The target is the LSU ribosomal protein L7AE from Clostridium.

Target sequence: MKDRFISFLGITKKAGKVIEGYNKCEEALKKNSCYLIIVSQETSSNTKEKFERISNNKNIPMIVAYTSKDLSYALGKEGLNIIGIKDKSMANRLLQLWNGS

Starting nanobody, numbered sequentially along the chain: EVQLVESGGGLVQPGGSLTLSCAASGSVSSFAQLAWYRQAPGKKRELVAGINVWDSITYMDSVKGRFTISRDNAKNSVYLQMNSLRAEDTAVYYCTALGLYATPSSNNRYWGQGTLVTVSS

Predicted structure:
Amino acid sequence: MKDRFISFLGITKKAGKVIEGYNKCEEALKKNSCYLIIVSQETSSNTKEKFERISNNKNIPMIVAYTSKDLSYALGKEGLNIIGIKDKSMANRLLQLWNGS
Amino acid sequence: EVQLVESGGGLVQPGGSLTLSCAASGSVSSFAQLAWYRQAPGKKRELVAGINVWDSITYMDSVKGRFTISRDNAKNSVYLQMNSLRAEDTAVYYCTALGLYATPSSNNRYWGQGTLVTVSS
Repeated sequence: MKDRFISFLGITKKAGKVIEGYNKCEEALKKNSCYLIIVSQETSSNTKEKFERISNNKNIPMIVAYTSKDLSYALGKEGLNIIGIKDKSMANRLLQLWNGS
Repeated sequence: EVQLVESGGGLVQPGGSLTLSCAASGSVSSFAQLAWYRQAPGKKRELVAGINVWDSITYMDSVKGRFTISRDNAKNSVYLQMNSLRAEDTAVYYCTALGLYATPSSNNRYWGQGTLVTVSS
């Protein structure tokens, strides 16, 4: 297995704890029902900046990583650029895997 | 820019206690993680304890039950209470902070200068 973060993201999806897409993730952040945001590398600068402002205001970690293709393949859905994690425990595990701890 | 200021290191006998403190200041108001790493001579730097934005705490196995990490969010400060110190705890201890925003080219991690802890008879 080459990437434990991507693997665990798949497990998180299987557990029903992934929020997918711009509008759903924006809504979840505003409702305080999101603990981690992941944004693809090719997401537009304007979109990255918008999500950065919201997540910073809410003290939510944000990771810009992976291609849309990588995220979409891992989650079994096409065209994904913005992913939210709606479970605190699984968000914590993803952050640990990102930091290598 | 973020600045981390450590204090509390020193010389202590085996079985003794020390409290390390670290204050974070600069252009950010909060962090995804605050942590203590240590490095003994000839050893790799290793995570000792960390506390994240959700107050989830991690300890390395050899310090569990002896060390306690805590933080004060209003002061952006993190503390490490070290009890029952052993010779193998001798190291330079570094405060670190992880910013809320990360990219592939930067994990946005900041390091203090370190404070020496020596545990010796």

All structures here are computed, so every effect on binding is a prediction rather than a measurement.

## Candidate 1

What does S56D/Y101F do to the starting nanobody, the first parent?

Result: Predicted binding is essentially unchanged, and the parent is kept. In CDR2, D56 trades serine's hydrogen bond to target N92 for a salt bridge with target K88. In CDR3, F101 lies against target E52, M62 and V64 just as tyrosine does, suggesting that the hydroxyl is dispensable.

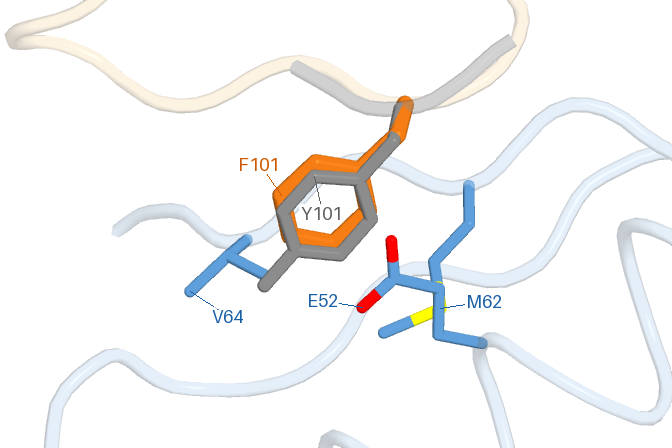
Y101F, with the old side chain in gray, the new one in orange, and target E52, M62 and V64 in blue. Here and below, any dashes link polar atoms that lie close in one sampled model; the description keeps to bonds found in a majority of the models.

## Candidate 2

How does S30Q/W54L compare with the parent?

Result: It ranks worse. In the parent, S30 hydrogen-bonds to target N59, while W54 nestles among target Y35, P61, K88, A91, N92 and L95. Leucine may cover that patch less well than an aromatic ring, but the candidate has no reliable modeled complex, and either mutation could be responsible.

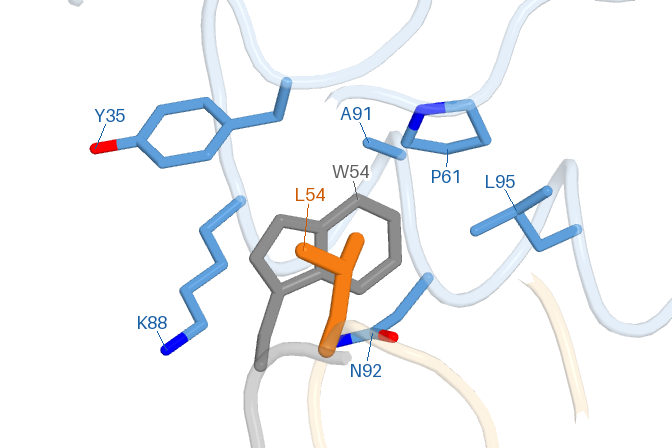
W54L among target Y35, P61, K88, A91, N92 and L95.

## Candidate 3

What follows from S56D/L98R/L100A?

Result: Predicted affinity falls. The parent's L98 touches target N99, and its L100 rests against target N56, N59 and P61. The new contacts are uncertain. Since S56D is tolerated in candidate 1, suspicion falls on the charge added at binder position 98 or the nonpolar surface removed at 100.

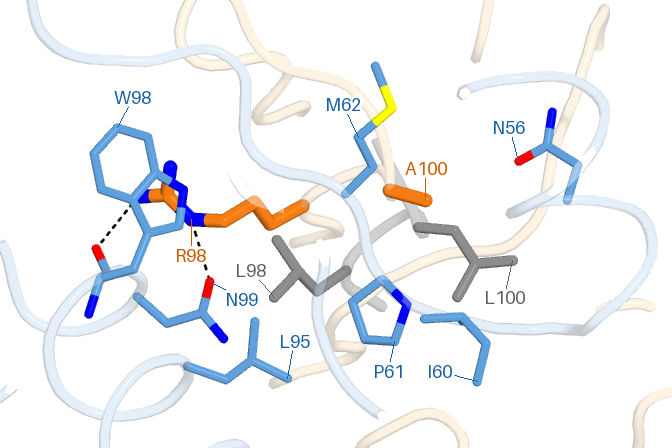
L100A and L98R with target N56, P61, M62, W98 and N99.

## Candidate 4

How does the nanobody fare with A32L/W54I/P104Y?

Result: The combination is predicted to be damaging. The parent's A32 and W54 both meet target P61, and its P104 meets target A65. Crowding from the larger residues or loss of the tryptophan ring could be the cause, but no dependable structure emerges to distinguish them.

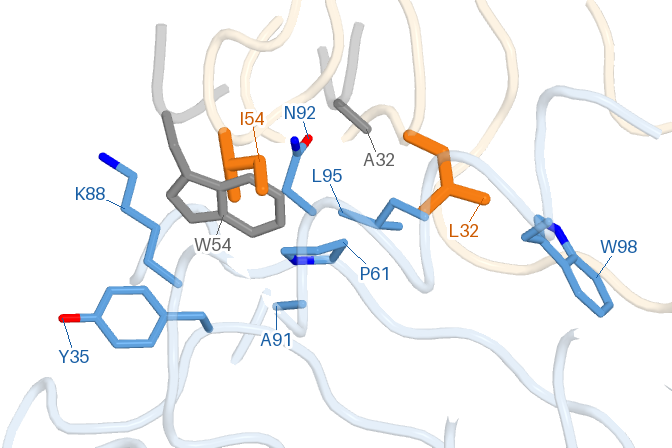
W54I and A32L near target Y35, P61, N92, L95 and W98.

## Candidate 5

What is the effect of Y101W alone?

Result: Predicted binding is reduced. The parent's tyrosine fits against target E52, M62 and V64, whereas the mutant cannot be placed with confidence. Tryptophan's rigid double ring may be too broad for this site.

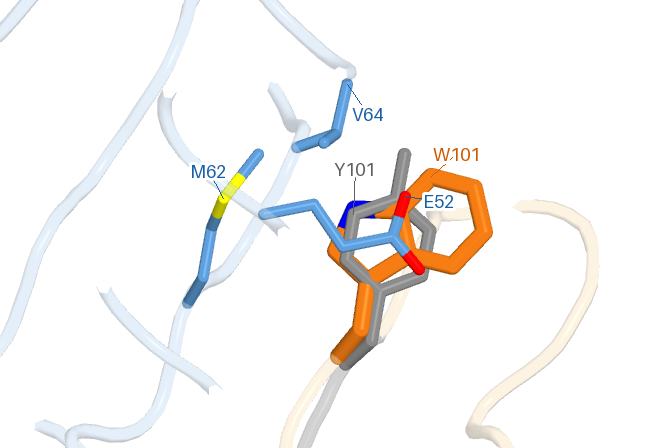
Y101W beside target E52, M62 and V64.

## Candidate 6

Where does S56K/Y101P/P104K rank?

Result: This candidate ranks worse, and its binding geometry is unresolved. Binder position 101 lies between L100 and A102, whose backbones hydrogen-bond to the target backbone at M62 and, for A102, also V64. Proline could distort that pairing while giving up tyrosine's packing, although either lysine may contribute.

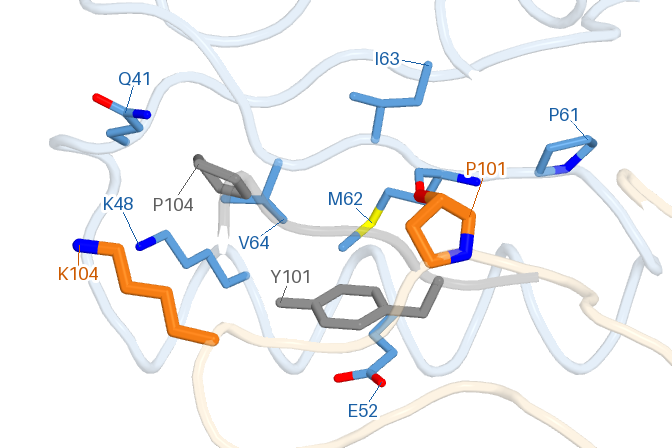
Y101P and P104K with target Q41, K48, E52, M62 and V64.

## Candidate 7

What happens with Y101R/P104D?

Result: Together, the mutations are predicted to be harmful. Charged residues replace the tyrosine beside target E52, M62 and V64 and the proline beside target A65. Losing proline may loosen CDR3, but without a trustworthy model of the complex, neither mutation can be blamed individually.

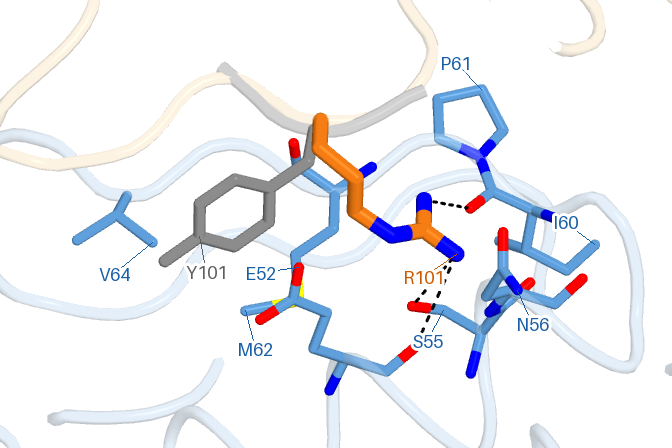
Y101R with target E52, S55, N56, M62 and V64.

## Candidate 8

How does V53L/T103F affect predicted affinity?

Result: Predicted affinity falls. In the parent, V53 contacts target N59 and P61, and T103 contacts target V64. Both mutations add bulk and remove branching next to the backbone, which could spoil the fit. Where the new side chains sit is unclear.

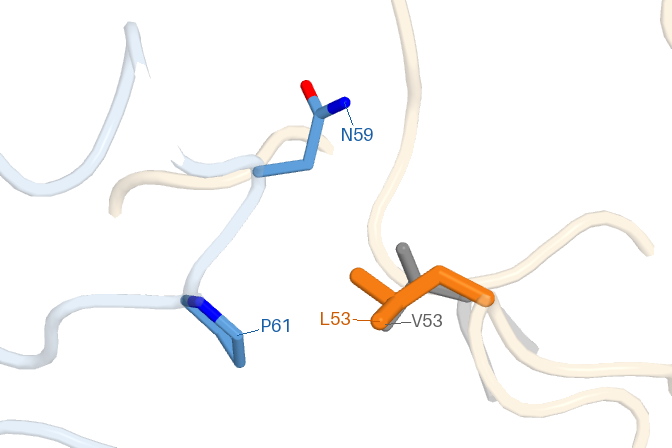
V53L next to target N59 and P61.

## Candidate 9

Does L100I alter predicted binding?

Result: Yes, predicted binding is reduced, and no convincing bound arrangement appears. The parent's L100 fits against target N56, N59 and P61 while its backbone pairs with target M62. Isoleucine has the same size but branches closer to the backbone, so this site seems sensitive to shape.

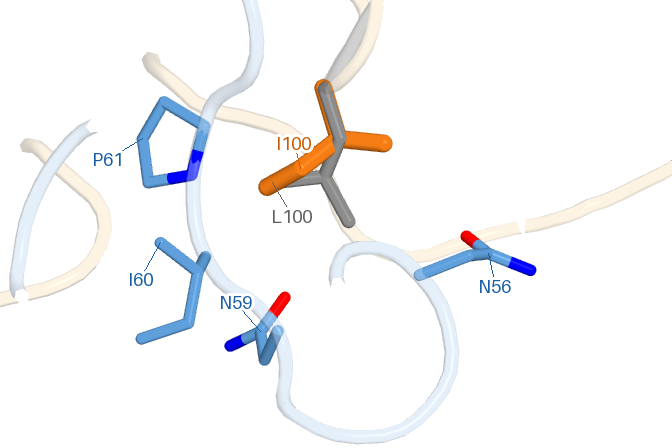
L100I against target N56, N59, I60 and P61.

## Candidate 10

What comes of Y101H?

Result: The mutation is predicted to be tolerated, with no clear gain, so the parent stays. Histidine keeps the contact with target E52, gives up target M62 and V64, and hydrogen-bonds to target S55 and N56. The polar bonds plausibly offset the lost packing.

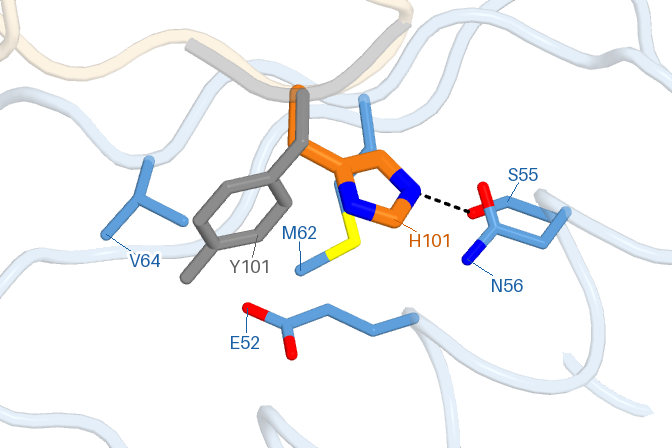
Y101H with target E52, S55, N56, M62 and V64.

## Candidate 11

How does L100Q compare with the parent?

Result: It ranks worse. Glutamine's amide could in principle bond to target N56 or N59, but the modeling gives no reliable placement. Leucine's nonpolar fit against those residues and target P61 appears more valuable.

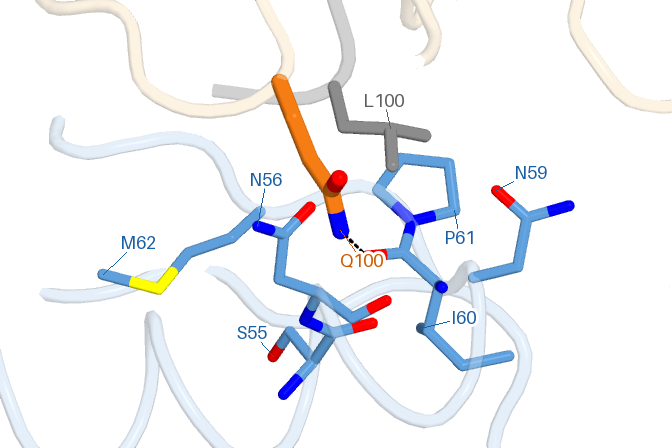
L100Q near target S55, N56, N59, I60, P61 and M62.

## Candidate 12

What does W54F do on its own?

Result: Predicted binding is improved, and this candidate becomes the parent. Phenylalanine reaches the same target residues as tryptophan: Y35, P61, K88, A91, N92 and L95. Elsewhere, binder A32 loses touch with target P61. These contacts do not explain the gain, though a smaller aromatic ring may settle more comfortably into the patch.

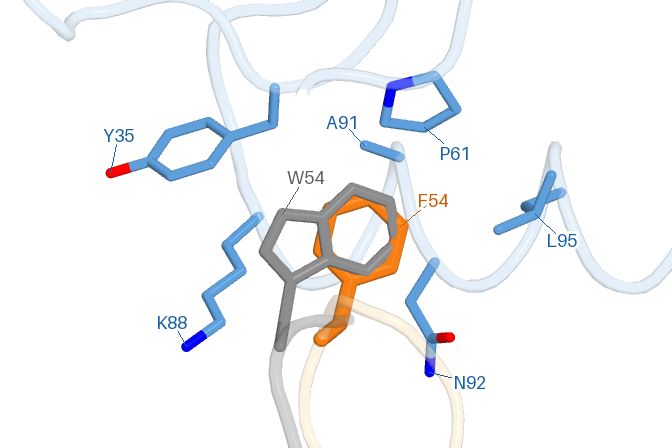
W54F among target Y35, P61, K88, A91, N92 and L95.

## Candidate 13

With F54 in place, what is the effect of V53I/A102L?

Result: Predicted affinity rises sharply, and both mutations are carried forward. I53 touches target N59 and P61, where this parent's valine reaches only P61. L102 retains the backbone bonds to target M62 and V64 and the contact with target W98, and now also reaches target I63. Fuller hydrophobic packing probably outweighs the loss of binder S30's bond to target N59 and binder T103's contact with target V64. Neither mutation can claim the gain alone.

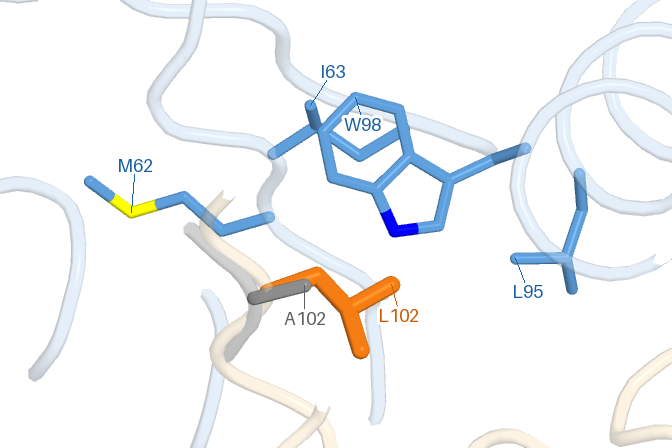
A102L beside target M62, I63, L95 and W98.

## Candidate 14

How does the new parent respond to P104S?

Result: The change is predicted to be harmless but offers no clear advantage, and it is not kept. Like proline, serine touches target W98, but it exchanges packing against target A65 for a hydrogen bond to target Q41, apparently an even trade.

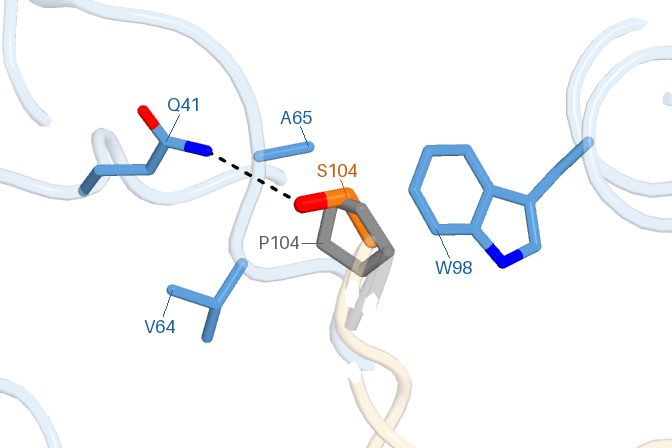
P104S with target Q41, V64, A65 and W98.

## Candidate 15

Where does Q33L/L102K/P104L rank?

Result: It ranks far worse, with no credible bound structure. The parent's Q33 only grazes target N99, its P104 meets target A65 and W98, and its L102 sits against target I63 and W98. Placing a charged lysine on that last, hydrophobic surface is a likely cause, though it is not tested separately.

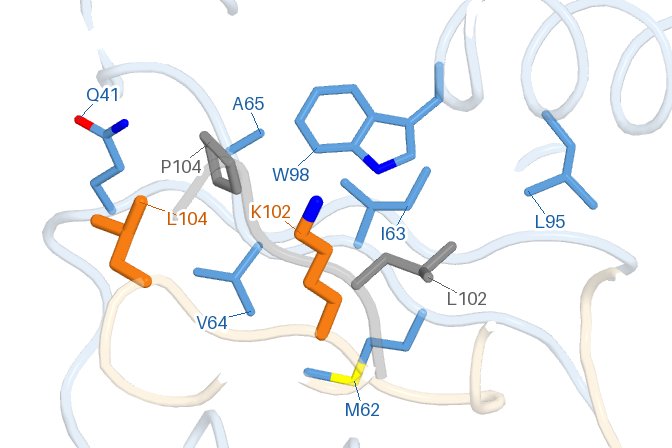
L102K and P104L near target Q41, I63, A65, L95 and W98.

## Candidate 16

What happens with N52D/P104T?

Result: Predicted binding is reduced. D52 still touches target L95 but loses asparagine's hydrogen bond to target N92. T104 leaves target A65, bonds to target Q41 and stays against target W98, much like the tolerated serine, which points toward N52D as the cause. Binder S30 and T103 regain their contacts with target N59 and V64, respectively, without rescuing the candidate.

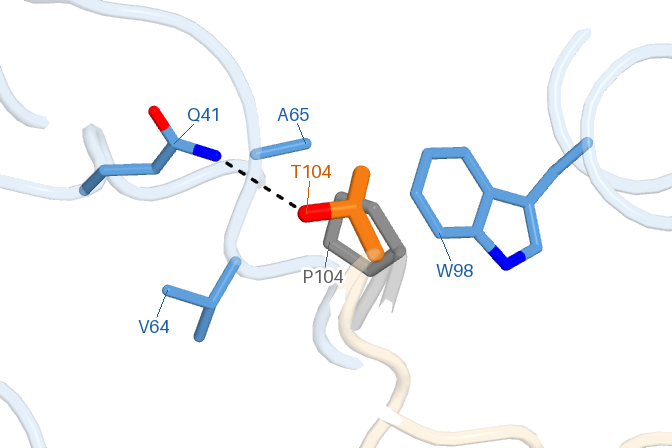
P104T with target Q41, V64, A65 and W98.

## Candidate 17

How does the nanobody fare with G99T/Y101R/T103S?

Result: The set is predicted to be advantageous, and all three mutations are kept. R101 loses tyrosine's contact with target M62 but stays against target E52 and V64, adding a salt bridge to E52. Binder S30 also recovers its bond to target N59. Both before and after, binder position 99 has no consistent target contact, and position 103 only brushes target V64 and W98.

The salt bridge is an attractive explanation, but the other mutations may help shape the loop. Y101R also appears in the lower-ranked candidate 7, with P104D and an earlier parent, so context seems to matter.

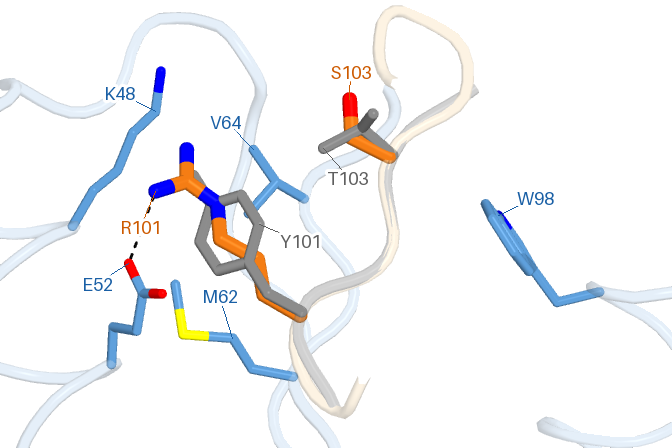
Y101R and T103S with target K48, E52, M62, V64 and W98.

## What the predictions favor

Candidate 17 is the best design overall. It carries V53I/W54F/G99T/Y101R/A102L/T103S, ranks far better than the starting nanobody and has a confidently modeled interface.

Final sequence: EVQLVESGGGLVQPGGSLTLSCAASGSVSSFAQLAWYRQAPGKKRELVAGINIFDSITYMDSVKGRFTISRDNAKNSVYLQMNSLRAEDTAVYYCTALTLRLSPSSNNRYWGQGTLVTVSS

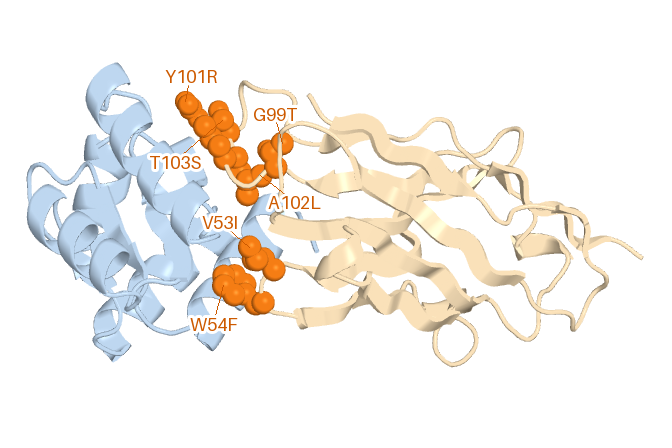
The final complex, with the target in pale blue, the binder in pale orange and side chains that differ from the start as orange spheres.

In CDR3, the predictions favor pairing the backbone of binder residues 100 and 102 with target M62 and V64. Leucine is preferred at 100, against target P61, and appears well suited to 102, against target I63 and W98. Between them, position 101 accepts tyrosine, phenylalanine or histidine, while the best combination offers arginine to target E52.

In CDR2, they favor phenylalanine at 54 for the patch around target Y35 and L95, isoleucine at 53 in company with binder L102, and asparagine at 52 to bond with target N92. Binder positions 56 and 104 allow some exchange of contacts.

The single mutations predicted to be harmful are isoleucine or glutamine at binder position 100 and tryptophan at 101. Less certainly, because the evidence comes from combined mutations, the predictions also argue against aspartate at 52, leucine or isoleucine at 54, alanine at 100, proline at 101 and lysine at 102.